Substitutions in a nanobody directed at a putative transcriptional regulator from Owenweeksia hongkongensis

The site on this putative regulator poses a problem of mixed chemistry: hydrophobic side chains on helices and loops lie next to lysine, arginine and glutamate. A binder must cover the nonpolar surface without burying charges that it cannot pair. Every structure and binding outcome described here is computed, and none is measured.

Target sequence: MVRTGKIKALREQNEMTQEVLADFLNVSQPTYARMESGRQKLRVEQLFLLAHVFRVKPIELIDLSNVL

Starting nanobody: EVQLQASGGGLVQAGGSLRLSCAASGRTDSTYDMAWFRQAPGKEREFVTAILKRDNYPSYTDSVKGRFTISRDNAKNTVYLEMNSLKPEDTAVYYCATLRFEVDDEGYLEIVVRYWGQGTQVTVSS

Predicted structure:
Amino acid sequence: MVRTGKIKALREQNEMTQEVLADFLNVSQPTYARMESGRQKLRVEQLFLLAHVFRVKPIELIDLSNVL
Amino acid sequence: EVQLQASGGGLVQAGGSLRLSCAASGRTDSTYDMAWFRQAPGKEREFVTAILKRDNYPSYTDSVKGRFTISRDNAKNTVYLEMNSLKPEDTAVYYCATLRFEVDDEGYLEIVVRYWGQGTQVTVSS
């Protein structure tokens, strides 16, 4: 449901560490790493916060290919 | 209940253009989050594009960005897909659909198709 590869690319393009984004989301860095690798789901509020940080619309982080 | 009528498919040469239409009828008192999907022979149905009722900017799958344009005419409850620079890889049955976005009890996003339209065949010859 979430484009985790896009999130990783955006983080790297913005030259941010996982620790910085973990702090922003109020989670541990290991938790953020699991989210970014797709091993843990993001809540919708976390998704919106990431979209805000990366200055993209939330829909750009959503993978609609699995809607079916 | 909503019914979706997709039309505008056909046979075109590579590099050509087509415009698909998807008209919604039934409960016509609201606008919908609308999407186009496609299914090529032997492949699973895949997302192509969406236009959300609350968003001025549509979303596109990477393979169609710059070539396809989704638009909406709210007065007619109709969504259009303008397809330009068509490639043989675009050959598929195209389906329009309405989407429902929900948040479950644990706060996770769920997106489901609420209504499917009938498909319209697009064939792009090389």

Residues are numbered sequentially along each chain, without an antibody numbering scheme. In the starting model, the binder's CDR2 loop meets target Lys57 and Ile59. Its CDR3 loop covers target Lys41 to Val44, along with Met1, Ile62, Leu64 and Val67, while framework residues reach target Leu64, Val67 and Leu68. All substitutions are in the binder, and each design is compared with the parent sequence, meaning the best one so far.

Design 1. D55E+I111F is predicted to compromise binding severely. In the parent, binder Asp55 (CDR2) forms a salt bridge with target Lys57, and binder Ile111 (CDR3) rests against target Met1, Leu64 and Val67. Glutamate keeps the charge but extends it farther, while phenylalanine may be too bulky for that hydrophobic cluster. The variant has no reliable binding pose, so its contacts cannot be read, and the parent is kept.

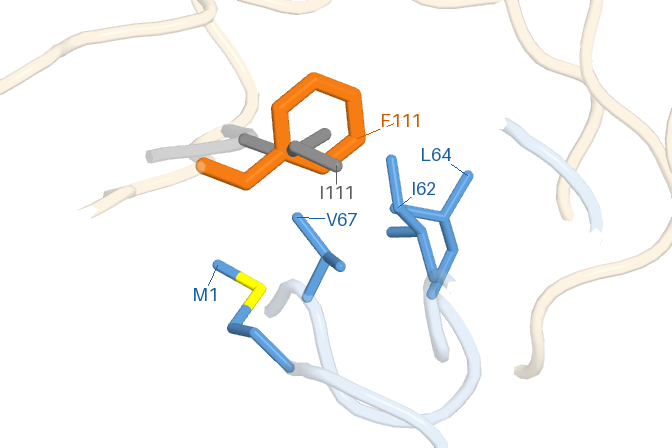
I111F beside target Met1, Ile62, Leu64 and Val67, with the old side chain gray, the new one orange and target residues blue. Each close-up shows one of several predicted models, with close polar atoms joined by dashes; the text counts only contacts that most of the models share.

Design 2. With S59Y+L109I, the binder is expected to bind the target less tightly. Binder Ser59 (CDR2) originally touches target Ile59, and binder Leu109 (CDR3) lies against target Val44 and Ile62. Tyrosine needs much more room than serine, and isoleucine branches closer to the backbone than leucine. Either could disturb the fit, but the model yields no dependable complex to inspect. Neither is retained.

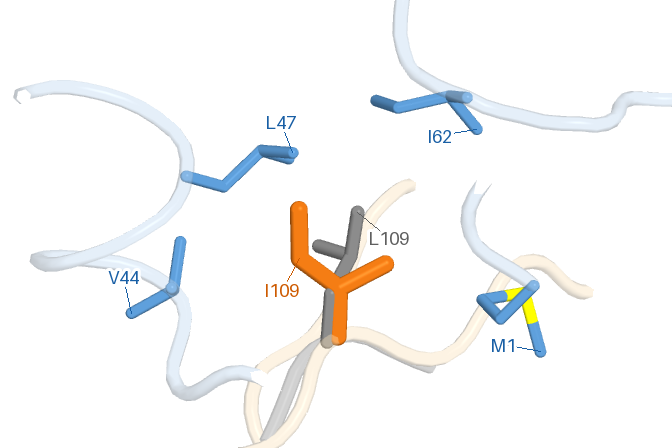
L109I with target Met1, Val44, Leu47 and Ile62.

Design 3. With the parent sequence as the baseline, Y57N+V103L sharply lowers predicted affinity. In the parent, binder Tyr57 (CDR2) leans on target Lys57, and binder Val103 (CDR3) meets target Val44. Asparagine replaces the ring with a small amide, and leucine adds a carbon to a contact that may already be snug. The new binding mode is uncertain, leaving the cause open, and the parent stands.

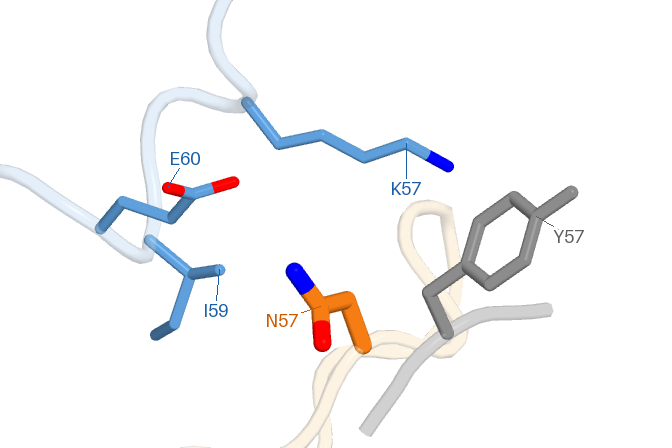
Y57N near target Lys57, Ile59 and Glu60.

Design 4. In the calculations, D55Y+G107Y appears to compromise binding. Tyrosine cannot reproduce the salt bridge from binder Asp55 to target Lys57. Binder Gly107 (CDR3) makes a backbone-to-backbone hydrogen bond with target Val44, and the loop may rely on glycine's conformational freedom to present it. The variant cannot be placed with confidence and is set aside.

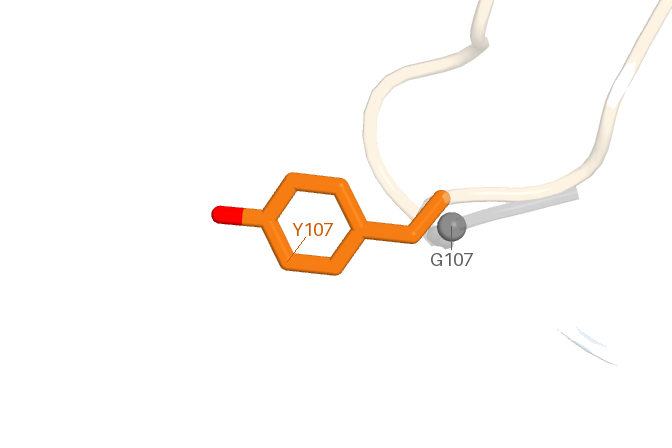
G107Y, with no target residue near enough to be drawn.

Design 5. With G107K+L109I, the binder is predicted to bind far less tightly. Both substituted CDR3 residues contact target Val44 in the parent, one through its backbone and one through its side chain. Lysine also brings a positive charge to the neighborhood of target Arg43, which could be repulsive. No credible pose emerges to test this idea, and the parent remains.

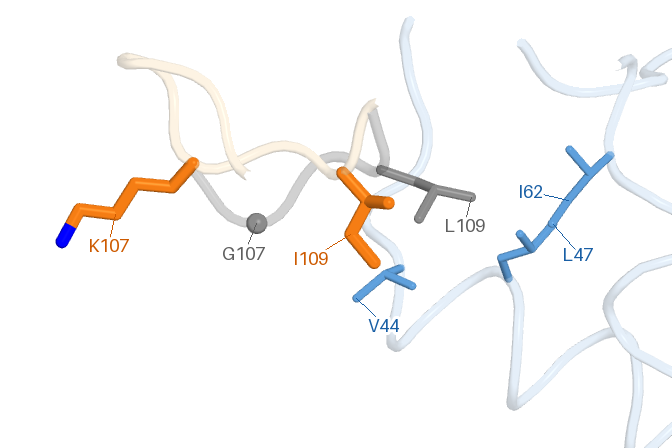
L109I+G107K laid onto the earlier design's pose, with target Val44, Leu47 and Ile62.

Design 6. Relative to the parent sequence, G107W+Y108E greatly lowers computed affinity. Binder Tyr108 (CDR3) normally spreads across target Lys41, Leu42 and Arg43. Glutamate might seem a good match for the two basic residues, but it offers little surface to cover their aliphatic stems or the leucine. Tryptophan meanwhile replaces the flexible glycine next door. The complex is too uncertain to separate these effects, and both substitutions are dropped.

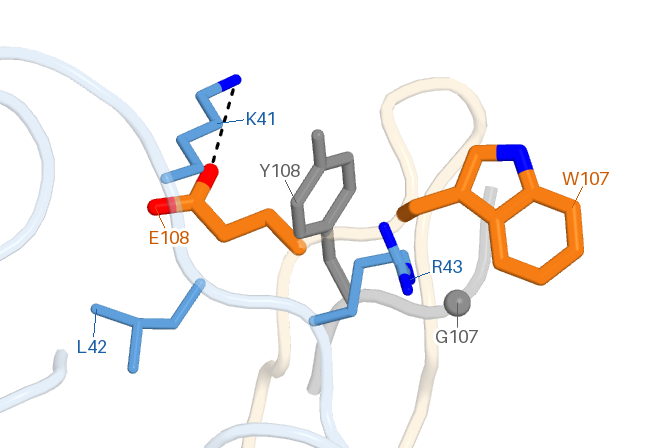
Y108E+G107W with target Lys41, Leu42 and Arg43.

Design 7. Y57L+G107I appears, in the modelling, to compromise binding heavily. Leucine replaces the binder ring that meets target Lys57, and β-branched isoleucine restricts the binder backbone where it bonds to target Val44. No trustworthy pose results, and the parent is unchanged. Aromatic, charged and aliphatic replacements of binder Gly107 have now all accompanied losses, suggesting a backbone requirement, although each came with a second substitution.

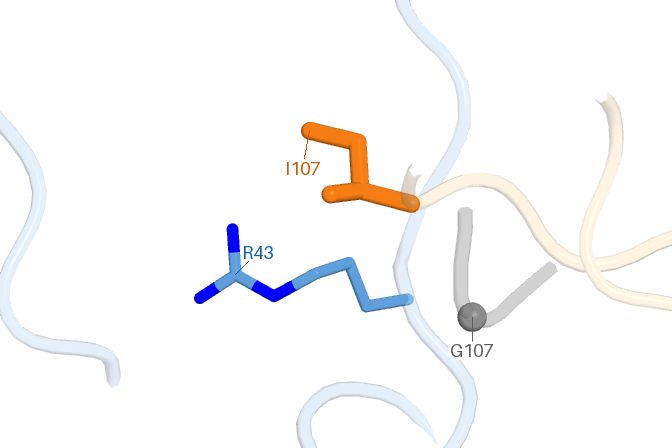
G107I next to target Arg43.

Design 8. With Y108E+L109F, the binder is expected to hold the target less tightly. Binder Gly107 is intact here, but the tyrosine covering target Lys41 to Arg43 is gone, and a rigid ring replaces the leucine against target Val44 and Ile62. Lost coverage or crowding could be responsible; the model does not settle on a binding mode. The pair is discarded.

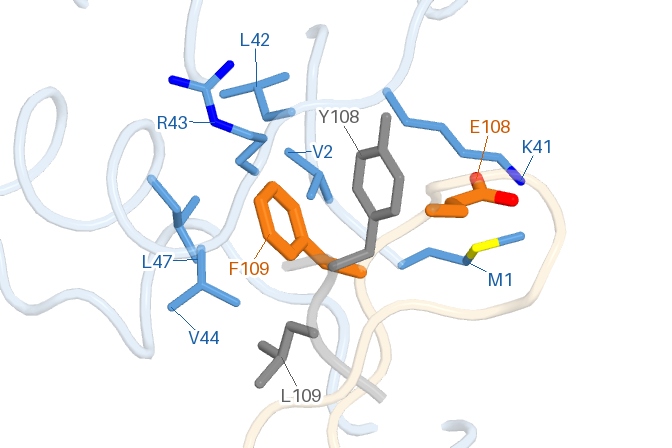
L109F+Y108E among target Met1, Val2, Lys41, Leu42, Arg43, Val44 and Leu47.

Design 9. Against the parent baseline, Y108V+I111V raises predicted affinity. Binder Val108 reaches only target Lys41, giving up Leu42 and Arg43, and binder Val111 keeps target Leu64 and Val67 but releases Met1. Target Leu68 trades binder Phe37 and Arg45 for Val112, and binder Asp55 loses its close packing with target Lys57 while retaining the salt bridge. These mostly reduced contacts do not explain the gain, though smaller side chains may let CDR3 seat more comfortably. This design becomes the parent sequence.

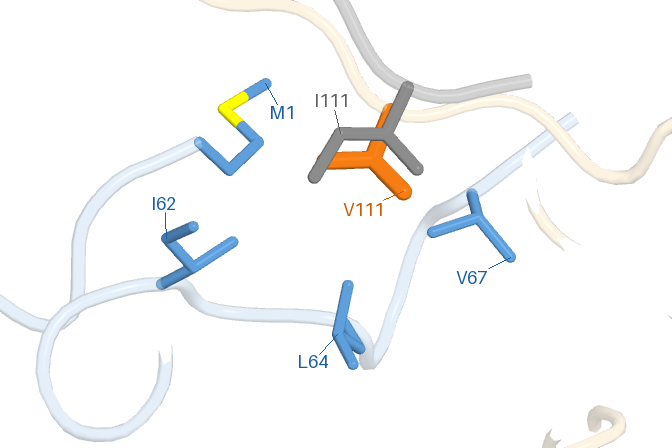
I111V with target Met1, Ile62, Leu64 and Val67.

Design 10. By computation, L99F+G107Y appears to weaken binding. Binder Leu99 (CDR3) only grazes target Leu64 in the parent, so a larger ring could in principle extend that contact. However, the design also removes the glycine that bonds to target Val44, which may outweigh any benefit. Its placement on the target is unreliable, and Design 9 remains the parent.

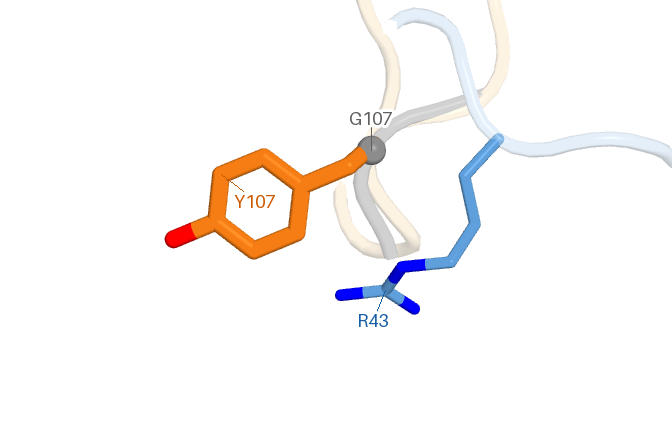
G107Y alongside target Arg43.

Design 11. With S59D+L109G, the binder is predicted to bind less tightly. Aspartate puts a charge where binder Ser59 meets nonpolar target Ile59, and glycine deletes the binder side chain that covers target Val44 and Ile62. Both plausibly cost favorable burial, although no well-defined complex is available to show it. Neither carries forward.

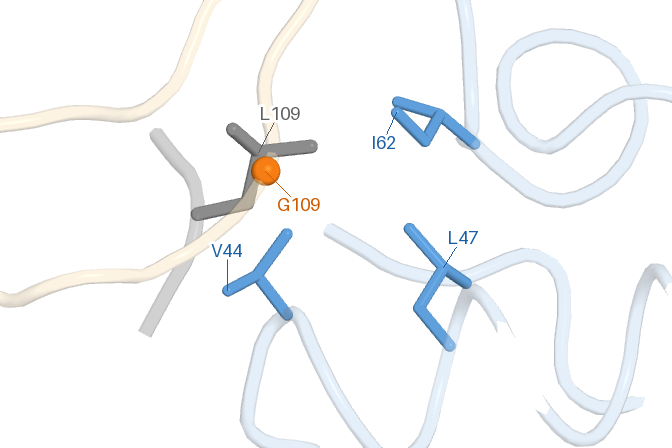
L109G with target Val44, Leu47 and Ile62.

Design 12. Taking the parent sequence as the baseline, L52Q+L109K lowers expected affinity by a wide margin. Binder Leu52 (CDR2) contacts target Ile59 in the parent, and both it and binder Leu109 become polar. Lysine is a likely liability, since burying its charge against target Val44 and Ile62 would be costly. The predicted pose is too doubtful to confirm this, and the parent is kept.

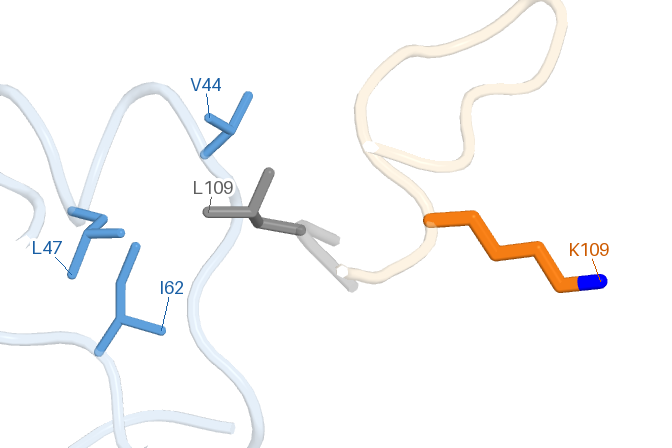
L109K laid onto the earlier design's pose, with target Val44, Leu47 and Ile62.

Design 13. In the calculations, Y57G+P58T appears to boost binding. Binder Tyr57, which in this parent contacts target Lys57, Ile59 and Glu60, gives way to a glycine that just brushes the first two. Binder Thr58 lightly touches target Ile59 and Glu60, where proline grazed only Glu60. Binder Asp55 exchanges its salt bridge to target Lys57 for a hydrogen bond involving the backbone. Binder Phe101 leaves target Ile59, and binder Val113 replaces Val112 against target Leu68. Adding glycine and removing proline may free CDR2 to adopt a better shape, so the earlier losses at binder position 57 need not reflect a requirement for the ring. Both substitutions enter the parent sequence.

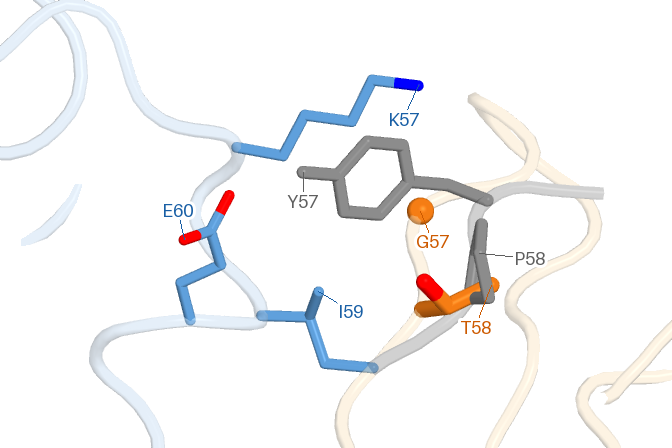
Y57G+P58T with target Lys57, Ile59 and Glu60.

Design 14. With L52S+V108Y, the binder is expected to bind the target more tightly. Binder Ser52 still contacts target Ile59, so leucine's bulk seems unnecessary there. The restored binder Tyr108 spans target Lys41, Leu42 and Arg43, whereas valine reached only Lys41. Binder Glu106 regains a backbone hydrogen bond to target Arg43, and binder Leu99 and Phe101 now rest against target Leu64 and Ile62, respectively. Broader coverage by the ring is a plausible contributor, but its effect is not isolated from that of L52S. This design becomes the parent.

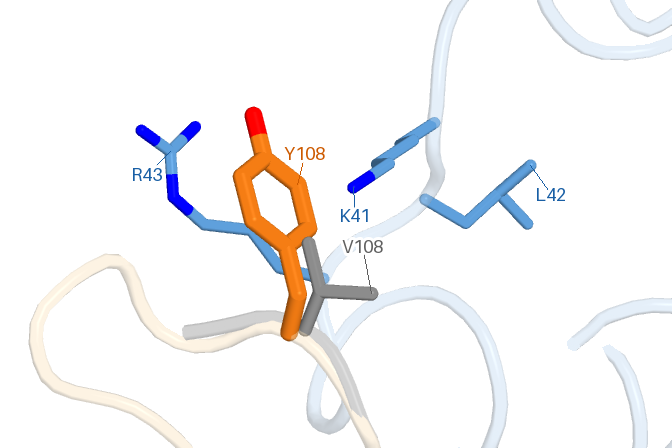
V108Y beside target Lys41, Leu42 and Arg43.

Design 15. With the parent sequence as the baseline, R54A+N56G leaves predicted affinity about the same. In CDR2, binder Arg54 lies against target Phe48, a contact that alanine does not sustain. Binder Asn56 has no stable partner, and glycine only skims target Lys57. These contacts seem peripheral, unless a small loss and gain cancel. The parent is retained.

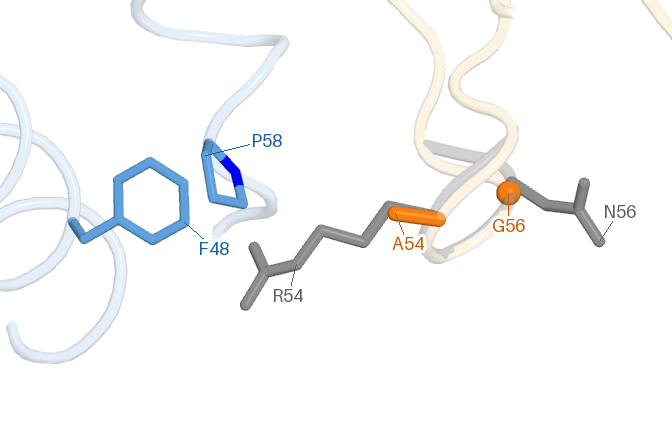
R54A+N56G near target Phe48 and Pro58.

Design 16. F101N+L109I is predicted to compromise binding severely. Binder Phe101 (CDR3) covers target Ile62 in the parent, whereas asparagine makes no lasting target contact. Binder Ile109 keeps target Val44 but also lets go of Ile62, and binder Val111 loses a contact with target Met1 that is present in this parent. Stripping two hydrophobic partners from target Ile62 probably accounts for much of the loss. Neither substitution is kept.

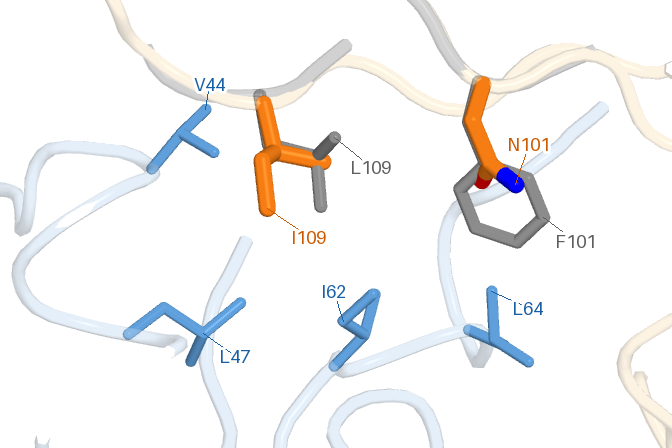
L109I+F101N with target Val44, Leu47, Ile62 and Leu64.

The best sequence overall is Design 14, which differs from the start by L52S+Y57G+P58T+I111V. It is predicted to bind far better than the starting nanobody, with moderate confidence in the modelled interface.

Final nanobody: EVQLQASGGGLVQAGGSLRLSCAASGRTDSTYDMAWFRQAPGKEREFVTAISKRDNGTSYTDSVKGRFTISRDNAKNTVYLEMNSLKPEDTAVYYCATLRFEVDDEGYLEVVVRYWGQGTQVTVSS

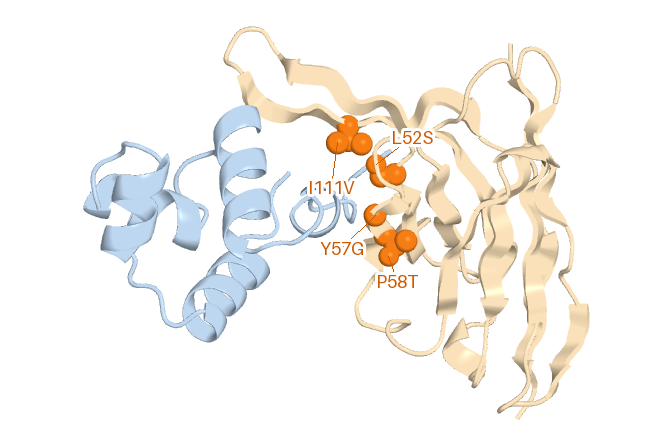
The whole final complex, with the target pale blue, the binder pale orange and side chains that differ from the start as orange spheres.

The predictions favor a binder whose CDR3 covers the target's hydrophobic surface with closely sized side chains: Val103 and Leu109 at target Val44, Phe101 and Leu109 at target Ile62, and Leu99 and Val111 at target Leu64. Binder Val113 adds side-chain contact and a backbone hydrogen bond with target Leu68, while framework Phe37 and Phe47 meet target Val67 and Leu64. Along target Lys41 to Val44, the favored arrangement has backbone hydrogen bonds from binder Glu106 and Gly107, followed by an uncharged residue at 108, tyrosine giving the wider coverage.

In CDR2, the predictions favor small residues around target Lys57 and Ile59, namely binder Ser52, Gly57, Thr58 and Ser59. Binder Asp55 stays in contact, though its salt bridge appears dispensable. At the rim, binder Asp62 pairs with target Arg3, while binder Lys65 sits near the like charges of target Arg3 and Lys6; neither position is tested.

Because every design changes two residues, advice on single positions is an inference. The predictions argue against replacing binder Gly107 or Leu109, placing glutamate at 108, enlarging 111 to an aromatic ring, putting bulk or negative charge at 59, and leaving target Ile62 without hydrophobic cover.